Designing an antibody Fv against citrate lyase acyl carrier protein

The target is bacterial citrate lyase acyl carrier protein: MEILKPAKAGTLESSDIYITIYPNESEGINIKLESIVMKQFGSQIKRVITKTLEEMGVENADVIAVDKGALDCTIQARVEAAAIRSSK

The starting Fv, numbered sequentially along each chain, is: VH: EVQLVESGGGLVQPGGSLRLSCVASGFTLSDFDMNWVRQAPGKGLEWLSYIFDDGSSTYYADSVKGRFTISRDNAKNSMYLQMNSLRAEDTAVYYCVRLLHTEYKIYLAFYLDSWGQGTLVTVSS VL: DIVMTQSPLSLPVTPGEPASISCRSSQSLEIEEANELDWYLQKPGQSPQLLIYLADTRFSGVPDRFSGSGSGTDFTLKISRVEAEDVGVYYCMQNLQLPTFGQGTRLEIK

Backbone model:
Amino acid sequence: MEILKPAKAGTLESSDIYITIYPNESEGINIKLESIVMKQFGSQIKRVITKTLEEMGVENADVIAVDKGALDCTIQARVEAAAIRSSK
Amino acid sequence: EVQLVESGGGLVQPGGSLRLSCVASGFTLSDFDMNWVRQAPGKGLEWLSYIFDDGSSTYYADSVKGRFTISRDNAKNSMYLQMNSLRAEDTAVYYCVRLLHTEYKIYLAFYLDSWGQGTLVTVSS
Amino acid sequence: DIVMTQSPLSLPVTPGEPASISCRSSQSLEIEEANELDWYLQKPGQSPQLLIYLADTRFSGVPDRFSGSGSGTDFTLKISRVEAEDVGVYYCMQNLQLPTFGQGTRLEIK
């Protein structure tokens, strides 16, 4: 799957994550994360985002994420939705 | 008081180059994503380019991709637009514009909240 | 790119009367029940200024005679009673993806 255009998914509700995804040409997967649990879980949240995109066959994307305490399954669902929307 | 001041506009021949500058005051530029927007004389607004707050990523409208380069120097509270291979169609007022991110209810709002006065670029033989 | 289409392109109005400007997008701007549609006003000789964001929320300092509505692909900006200071060109803009503007609606006093 290729990220072709910007797309968004999720909300700023408690236990949700807001995902914005952008195409890039060959710079890999880059993530800017803000999280209410950044110190404790920032690396894990970034890993879930990266792994979700990799499992969908995405090699290149810029991701901006604002996390309000989402579970891994919520993060995965929002990333998948944003990626699908960005593919067309 | 938030201010954006563009400079570097002028008369240039087709095929030429020009570099626009935008100096910010009243806020810390490194906290904000920034944009260039242009307006041809008597015409509408056209978004051109976007740069992340740390300069890590840039995006362009198809009309300028490959010819224009957005950049920033956060230490100088400044943003730039390098314009190469200029054409008559690039004649416009060029605006430096701040993007604001704010939480509104359960949504993240993005909008162009502060605009400079613009600088005129004329591409003519 | 998402194409934004405004109508009318020219809108002469008698002072004190209402005005309505339409904006249509080539695809839905809705995400999680929010709509990524903003309205800008460019007064004569000035830079554009933000009026409305998220389709219906007035920006700080914007008079309450301005209101936005709509969802999906169809949006409207209304001015309940036009004043002389409202003269200018109104633009809708989507920011669901990389931003694109409508063509503009020139509001004039007749």

All structures and binding effects here are computed predictions, not laboratory measurements.

Does the variant with VH D54L, S57N and Y107E weaken or strengthen the predicted association? VH D54 forms a salt bridge with target K32, VH S57 hydrogen-bonds to target D62, and VH Y107 grazes target L12. It weakens it greatly. No reliable binding arrangement emerges, so new contacts cannot be read. Removing the charge opposite K32 is a plausible cause, but it is not tested alone.

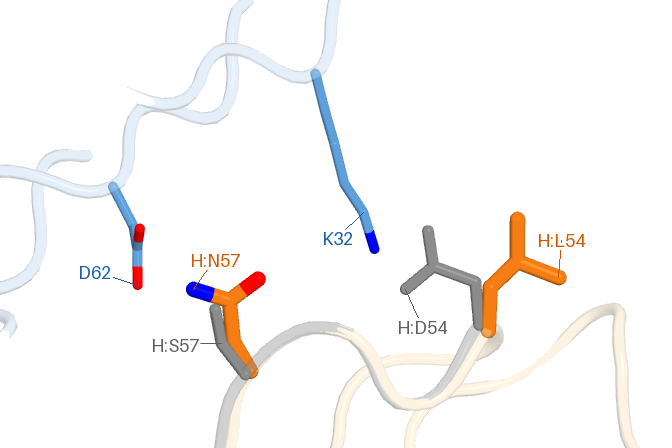
VH S57N and D54L are overlaid on the earlier design's pose by target K32 and D62, with old side chains gray, new ones orange and target residues blue. Here and below, any dashes link polar atoms that lie close in one sampled model; the discussion ignores those that don't recur across predictions.

Is VH Y107H alone, replacing the tyrosine that grazes target L12, expected to keep, gain or lose binding? It is likely to keep it. Histidine touches L12 just as lightly, suggesting that this ring contributes little. The starting design remains the current lead.

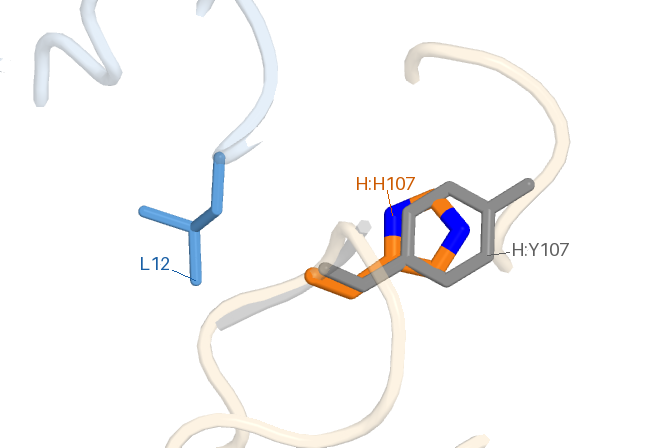
VH Y107H is shown with target L12.

Is it true that VL L98F, changing a leucine that rests against target P6, would impair recognition? No, predicted recognition improves greatly. Phenylalanine keeps the P6 contact and also reaches target Y22, probably because its larger, flat ring can span the proline and tyrosine rings. This variant becomes the current lead.

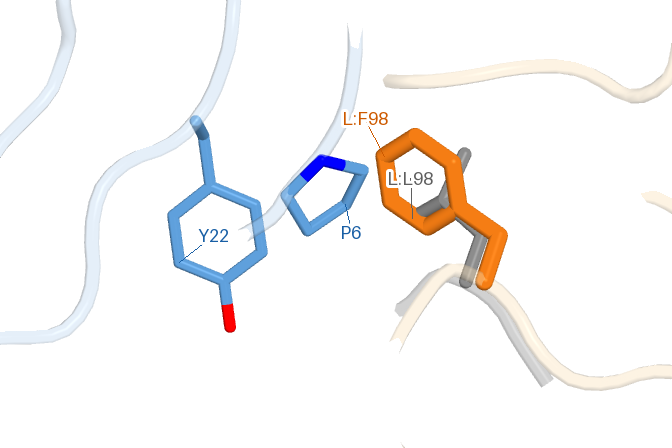
VL L98F is shown with target P6 and Y22.

With VH Y107F, at the edge of target L12, does the binder hold on as well as before? Yes, about as well in the prediction. The contact stays faint, so the tyrosine's hydroxyl seems dispensable. The mutation is not kept.

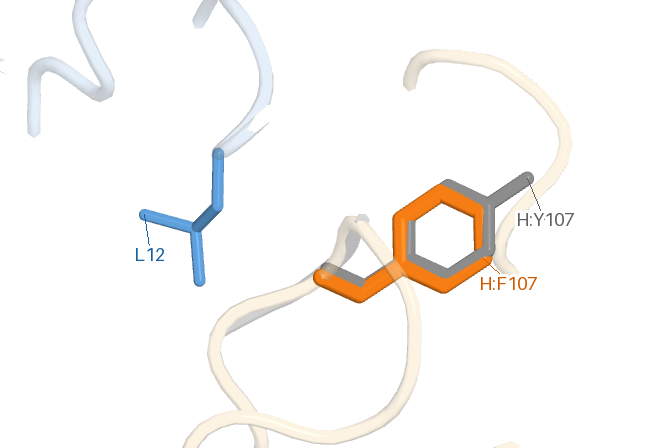
VH Y107F is shown with target L12.

What do VH F52D, VH S57V and VL N95D do to affinity? VH F52 lies against target Y22, D62 and I64, VH S57 hydrogen-bonds to D62, and VL N95 makes a backbone hydrogen bond with target K8. They lower predicted affinity sharply. VL D95 keeps its bond and VH D52 gains a salt bridge to target K32, but the aromatic packing disappears, valine cannot hydrogen-bond to D62 through its side chain, and VH F110 loses its packing against K8. The added charge apparently cannot repay these losses.

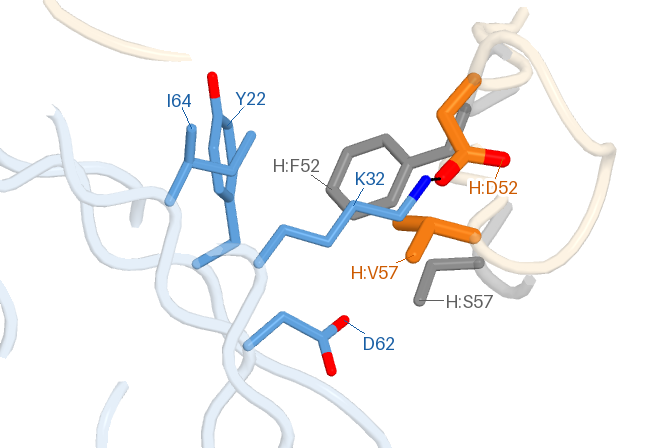
VH F52D and S57V are shown with target Y22, K32, D62 and I64.

How is the favourability of binding affected by VH L108I, where leucine nestles against target L12 and Y18? It is predicted to be essentially unaffected. Isoleucine keeps those contacts and adds target V66, so this greasy patch seems to accept either shape. Leucine stays.

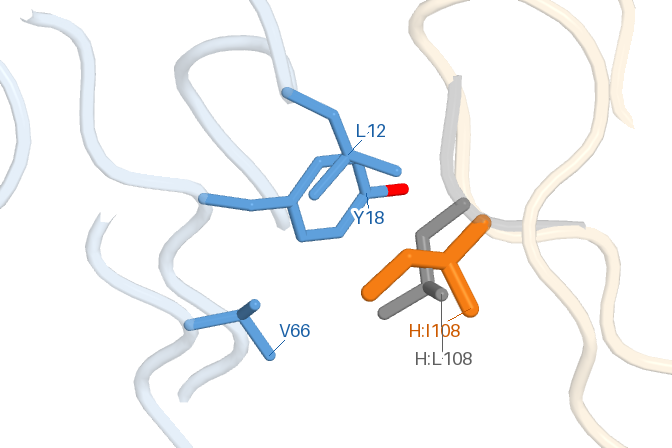
VH L108I is shown with target L12, Y18 and V66.

Do VH D54Q, VH E103L and VL Q97D weaken or strengthen the association? VH D54 pairs with target K32, VH E103 touches target L12 and pairs with target K68, and VL Q97 leans on target K5. They weaken the predicted association greatly, leaving no dependable pose. Removing acids that face target lysines may be responsible, though the mutations cannot be separated.

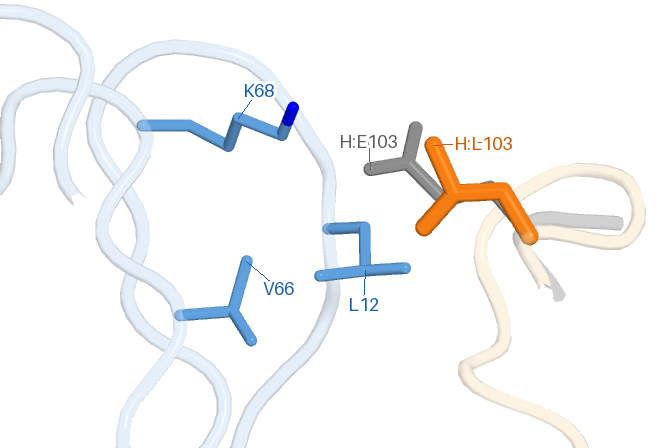
VH E103L is shown with target L12, V66 and K68.

Should VH I106L keep, gain or lose binding? The isoleucine contacts target T11 and E13, and its backbone hydrogen-bonds to that of target L12. It is likely to lose binding. Leucine retains the backbone bond and E13 but lets go of T11, suggesting that isoleucine's branch near the backbone fits this loop better.

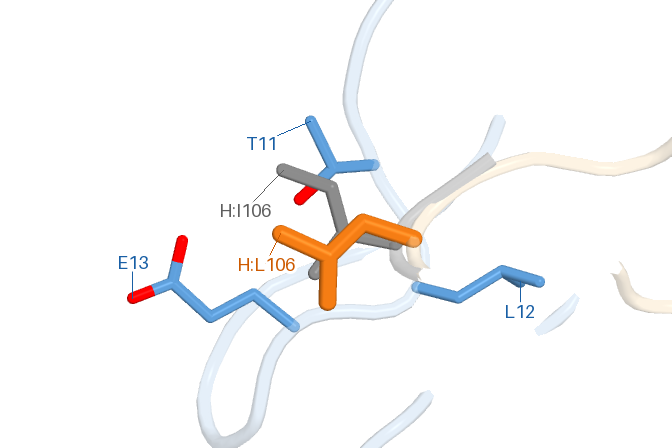
VH I106L is shown with target T11, L12 and E13.

Would VH T58S, VH L99Q and VL I31V impair recognition? Neither VH residue touches the target consistently, while VL I31 sits against target K8. No, predicted recognition improves. Valine keeps the K8 contact, the new VH residues still make no lasting contact, and VH Y50 now meets target Y22. The loops may settle differently, but no single mutation can take the credit. All three enter the current lead.

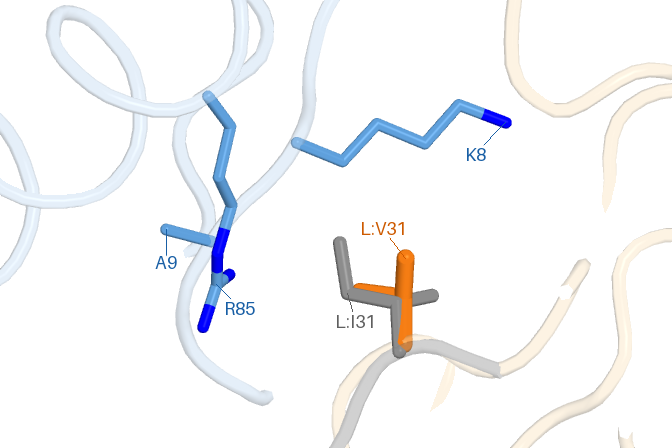
VL I31V is shown with target K8, A9 and R85.

Does the variant with VH F110Q, VL L96Y and VL P99R hold on as well? VH F110 brushes target K8 and T20, VL L96 brushes target P6 and K8, and VL P99 makes no lasting contact. No, it is predicted to hold less well. VH Q110 hydrogen-bonds to K8, VL Y96 also grazes target R85, and VL R99 finds no partner. Elsewhere, VL E32 gains a salt bridge to target R78 and VL Q97 engages P6, while VL F98 loses target P23. These mostly added contacts do not explain the decline; losing proline's rigidity might.

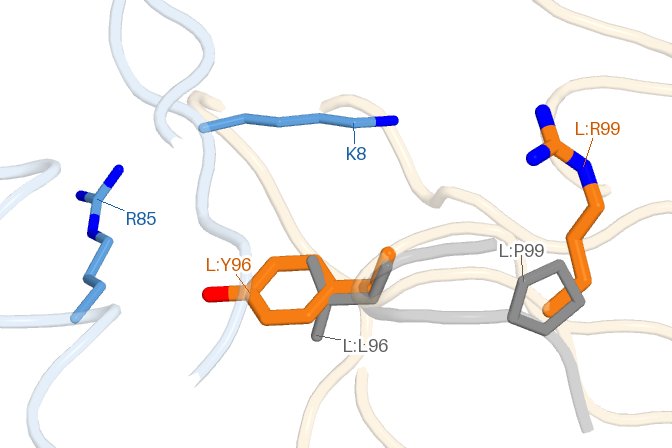
VL L96Y and P99R are shown with target K8 and R85.

What do VH H101N, VH F110Q and VL Q97G do to affinity? VH H101 has no regular target partner, VH F110 skims target K8 and T20, and VL Q97 rests on target K5. They leave predicted affinity about unchanged and are not kept. VH Q110 again bonds to K8, and VH N101 stays unengaged. VL G97 merely grazes target P6, and VH S56 loses its hydrogen bond to target K32. Gains and losses may cancel.

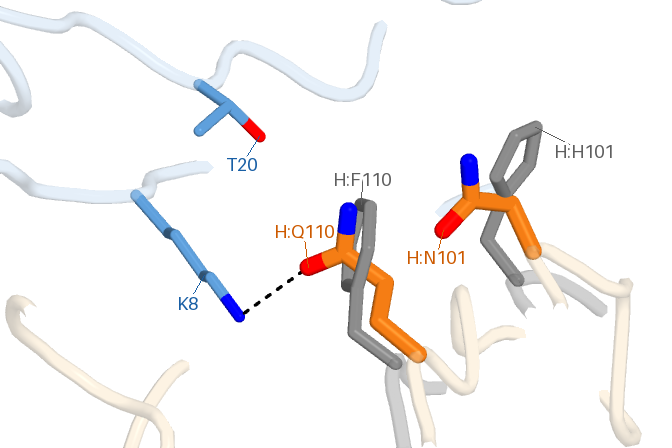
VH F110Q and H101N are shown with target K8 and T20.

How does VH G55K, at a glycine with no lasting target contact, affect the favourability of binding? It goes down in the prediction. Lysine finds no partner either, and both VH Y50 and VL F98 lose target Y22. Glycine may permit a turn in CDR-H2 that lysine disturbs.

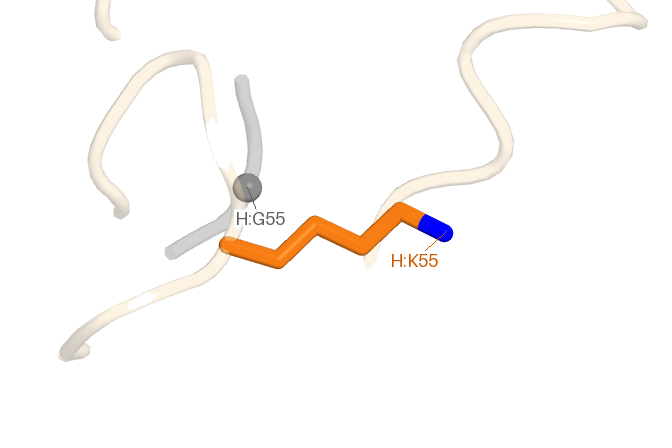
VH G55K is shown, with no target residue close enough to draw.

Do VH E103D, VH F110W and VL N95H weaken or strengthen the association? VH E103 touches target L12 and pairs with target K68, VH F110 skims target K8 and T20, and VL N95 has a backbone hydrogen bond with K8. They are predicted to weaken it. VH D103 keeps L12 but loses K68, probably being too short, while VH W110 and VL H95 only graze K8. VH L108 gains a backbone bond with target Y18, but VL F98 loses target Y22, so several losses could contribute.

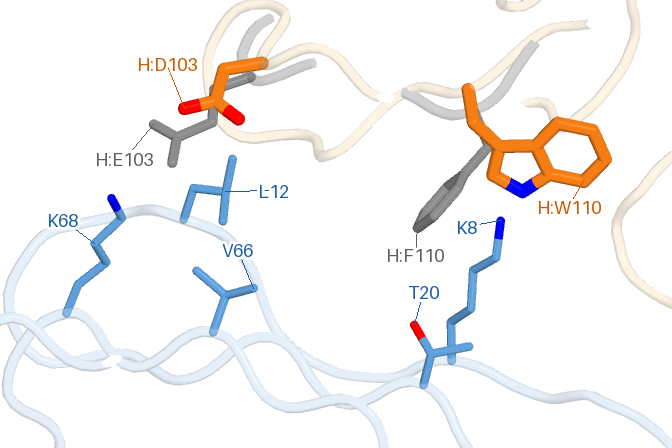
VH E103D and F110W are shown with target K8, L12, T20, V66 and K68.

Are VH K105R, VL E32D and VL Q97G expected to keep, gain or lose binding? VH K105 has no stable contact, and VL Q97 leans on target K5. VL E32 lies along target G10 and T11, hydrogen-bonds to the G10 backbone and pairs with target R85. They are likely to lose a great deal. VL D32 keeps the polar bonds but not the packing, VH R105 stays unengaged, and VL G97 just brushes target P6. VH S56 also loses target K32, and VL F98 loses target Y22. Since VL Q97G was tolerated in another combination, the shortened acid is a reasonable suspect.

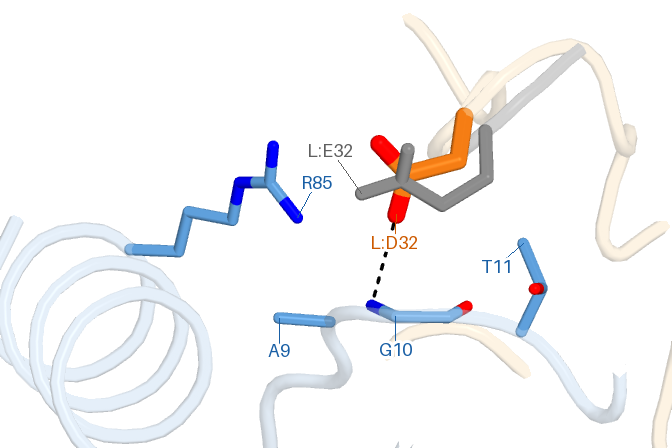
VL E32D is shown with target A9, G10, T11 and R85.

Is it true that VH Y50W, L108I and F110Y would impair recognition? VH Y50 contacts target Y22, VH L108 contacts target L12 and Y18, and VH F110 skims target K8 and T20. Yes, predicted recognition suffers. The replacements keep those contacts, and VH I108 adds a backbone bond with Y18. However, VH F52 slips off target K32, VL E36 loses packing against K8, and VL N95 loses its bond there. VH L108I was neutral alone, so the bulkier rings may be displacing neighbours.

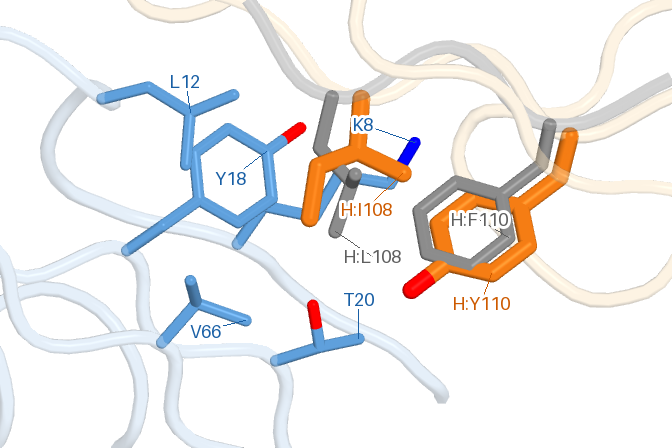
VH L108I and F110Y are shown with target K8, L12, Y18, T20 and V66.

With VH Y59I, I106L and Y107V, does the binder hold on as well? VH Y59 touches target Y22 and hydrogen-bonds to target D62, VH I106 grips target T11 through E13, and VH Y107 grazes target L12. No, its predicted hold is far weaker. VH I59 keeps Y22 but loses the bond, and VH L106 again loses T11. VH V107 reaches target Y18 and VL F98 reaches target K5, but VH Y50, VH S56 and VL E32 lose target Y22, K32 and R85, respectively. These losses probably compound the cost of VH I106L.

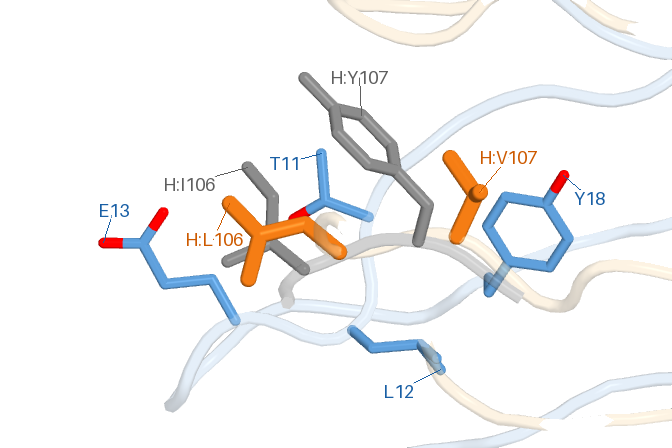
VH I106L and Y107V are shown with target T11, L12, E13 and Y18.

The best design overall carries VH T58S, VH L99Q, VL I31V and VL L98F, and is predicted to bind far better than the start, with a confidently modelled interface: VH: EVQLVESGGGLVQPGGSLRLSCVASGFTLSDFDMNWVRQAPGKGLEWLSYIFDDGSSSYYADSVKGRFTISRDNAKNSMYLQMNSLRAEDTAVYYCVRQLHTEYKIYLAFYLDSWGQGTLVTVSS VL: DIVMTQSPLSLPVTPGEPASISCRSSQSLEVEEANELDWYLQKPGQSPQLLIYLADTRFSGVPDRFSGSGSGTDFTLKISRVEAEDVGVYYCMQNLQFPTFGQGTRLEIK

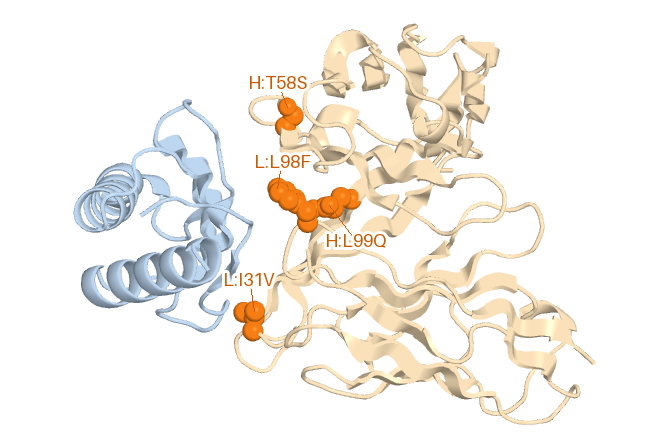
The final complex is shown with the target pale blue, the binder pale orange and the mutated side chains as orange spheres.

What does this target want from a binder? The predictions favor aromatic side chains around target Y22: VH Y50, F52 and Y59, and above all VL F98, the only gain traced to a single mutation. They favor acids facing the target's basic residues, with VH D53 and D54 at K32, VL E36 at K8, and full-length glutamates at VH 103 for K68 and VL 32 for R85. They also favor hydroxyls at VH 57 and 59 for target D62, and VL N95 beside target K8, although the evidence for these polar positions comes from combined mutations.

Around target L12, the predictions favor isoleucine at VH 106, accept leucine or isoleucine at VH 108, and tolerate several rings at VH 107. They argue against removing or shortening the acids, replacing VH G55 with lysine, enlarging the rings at VH 50 and 110 together, and assuming that an extra contact means better binding.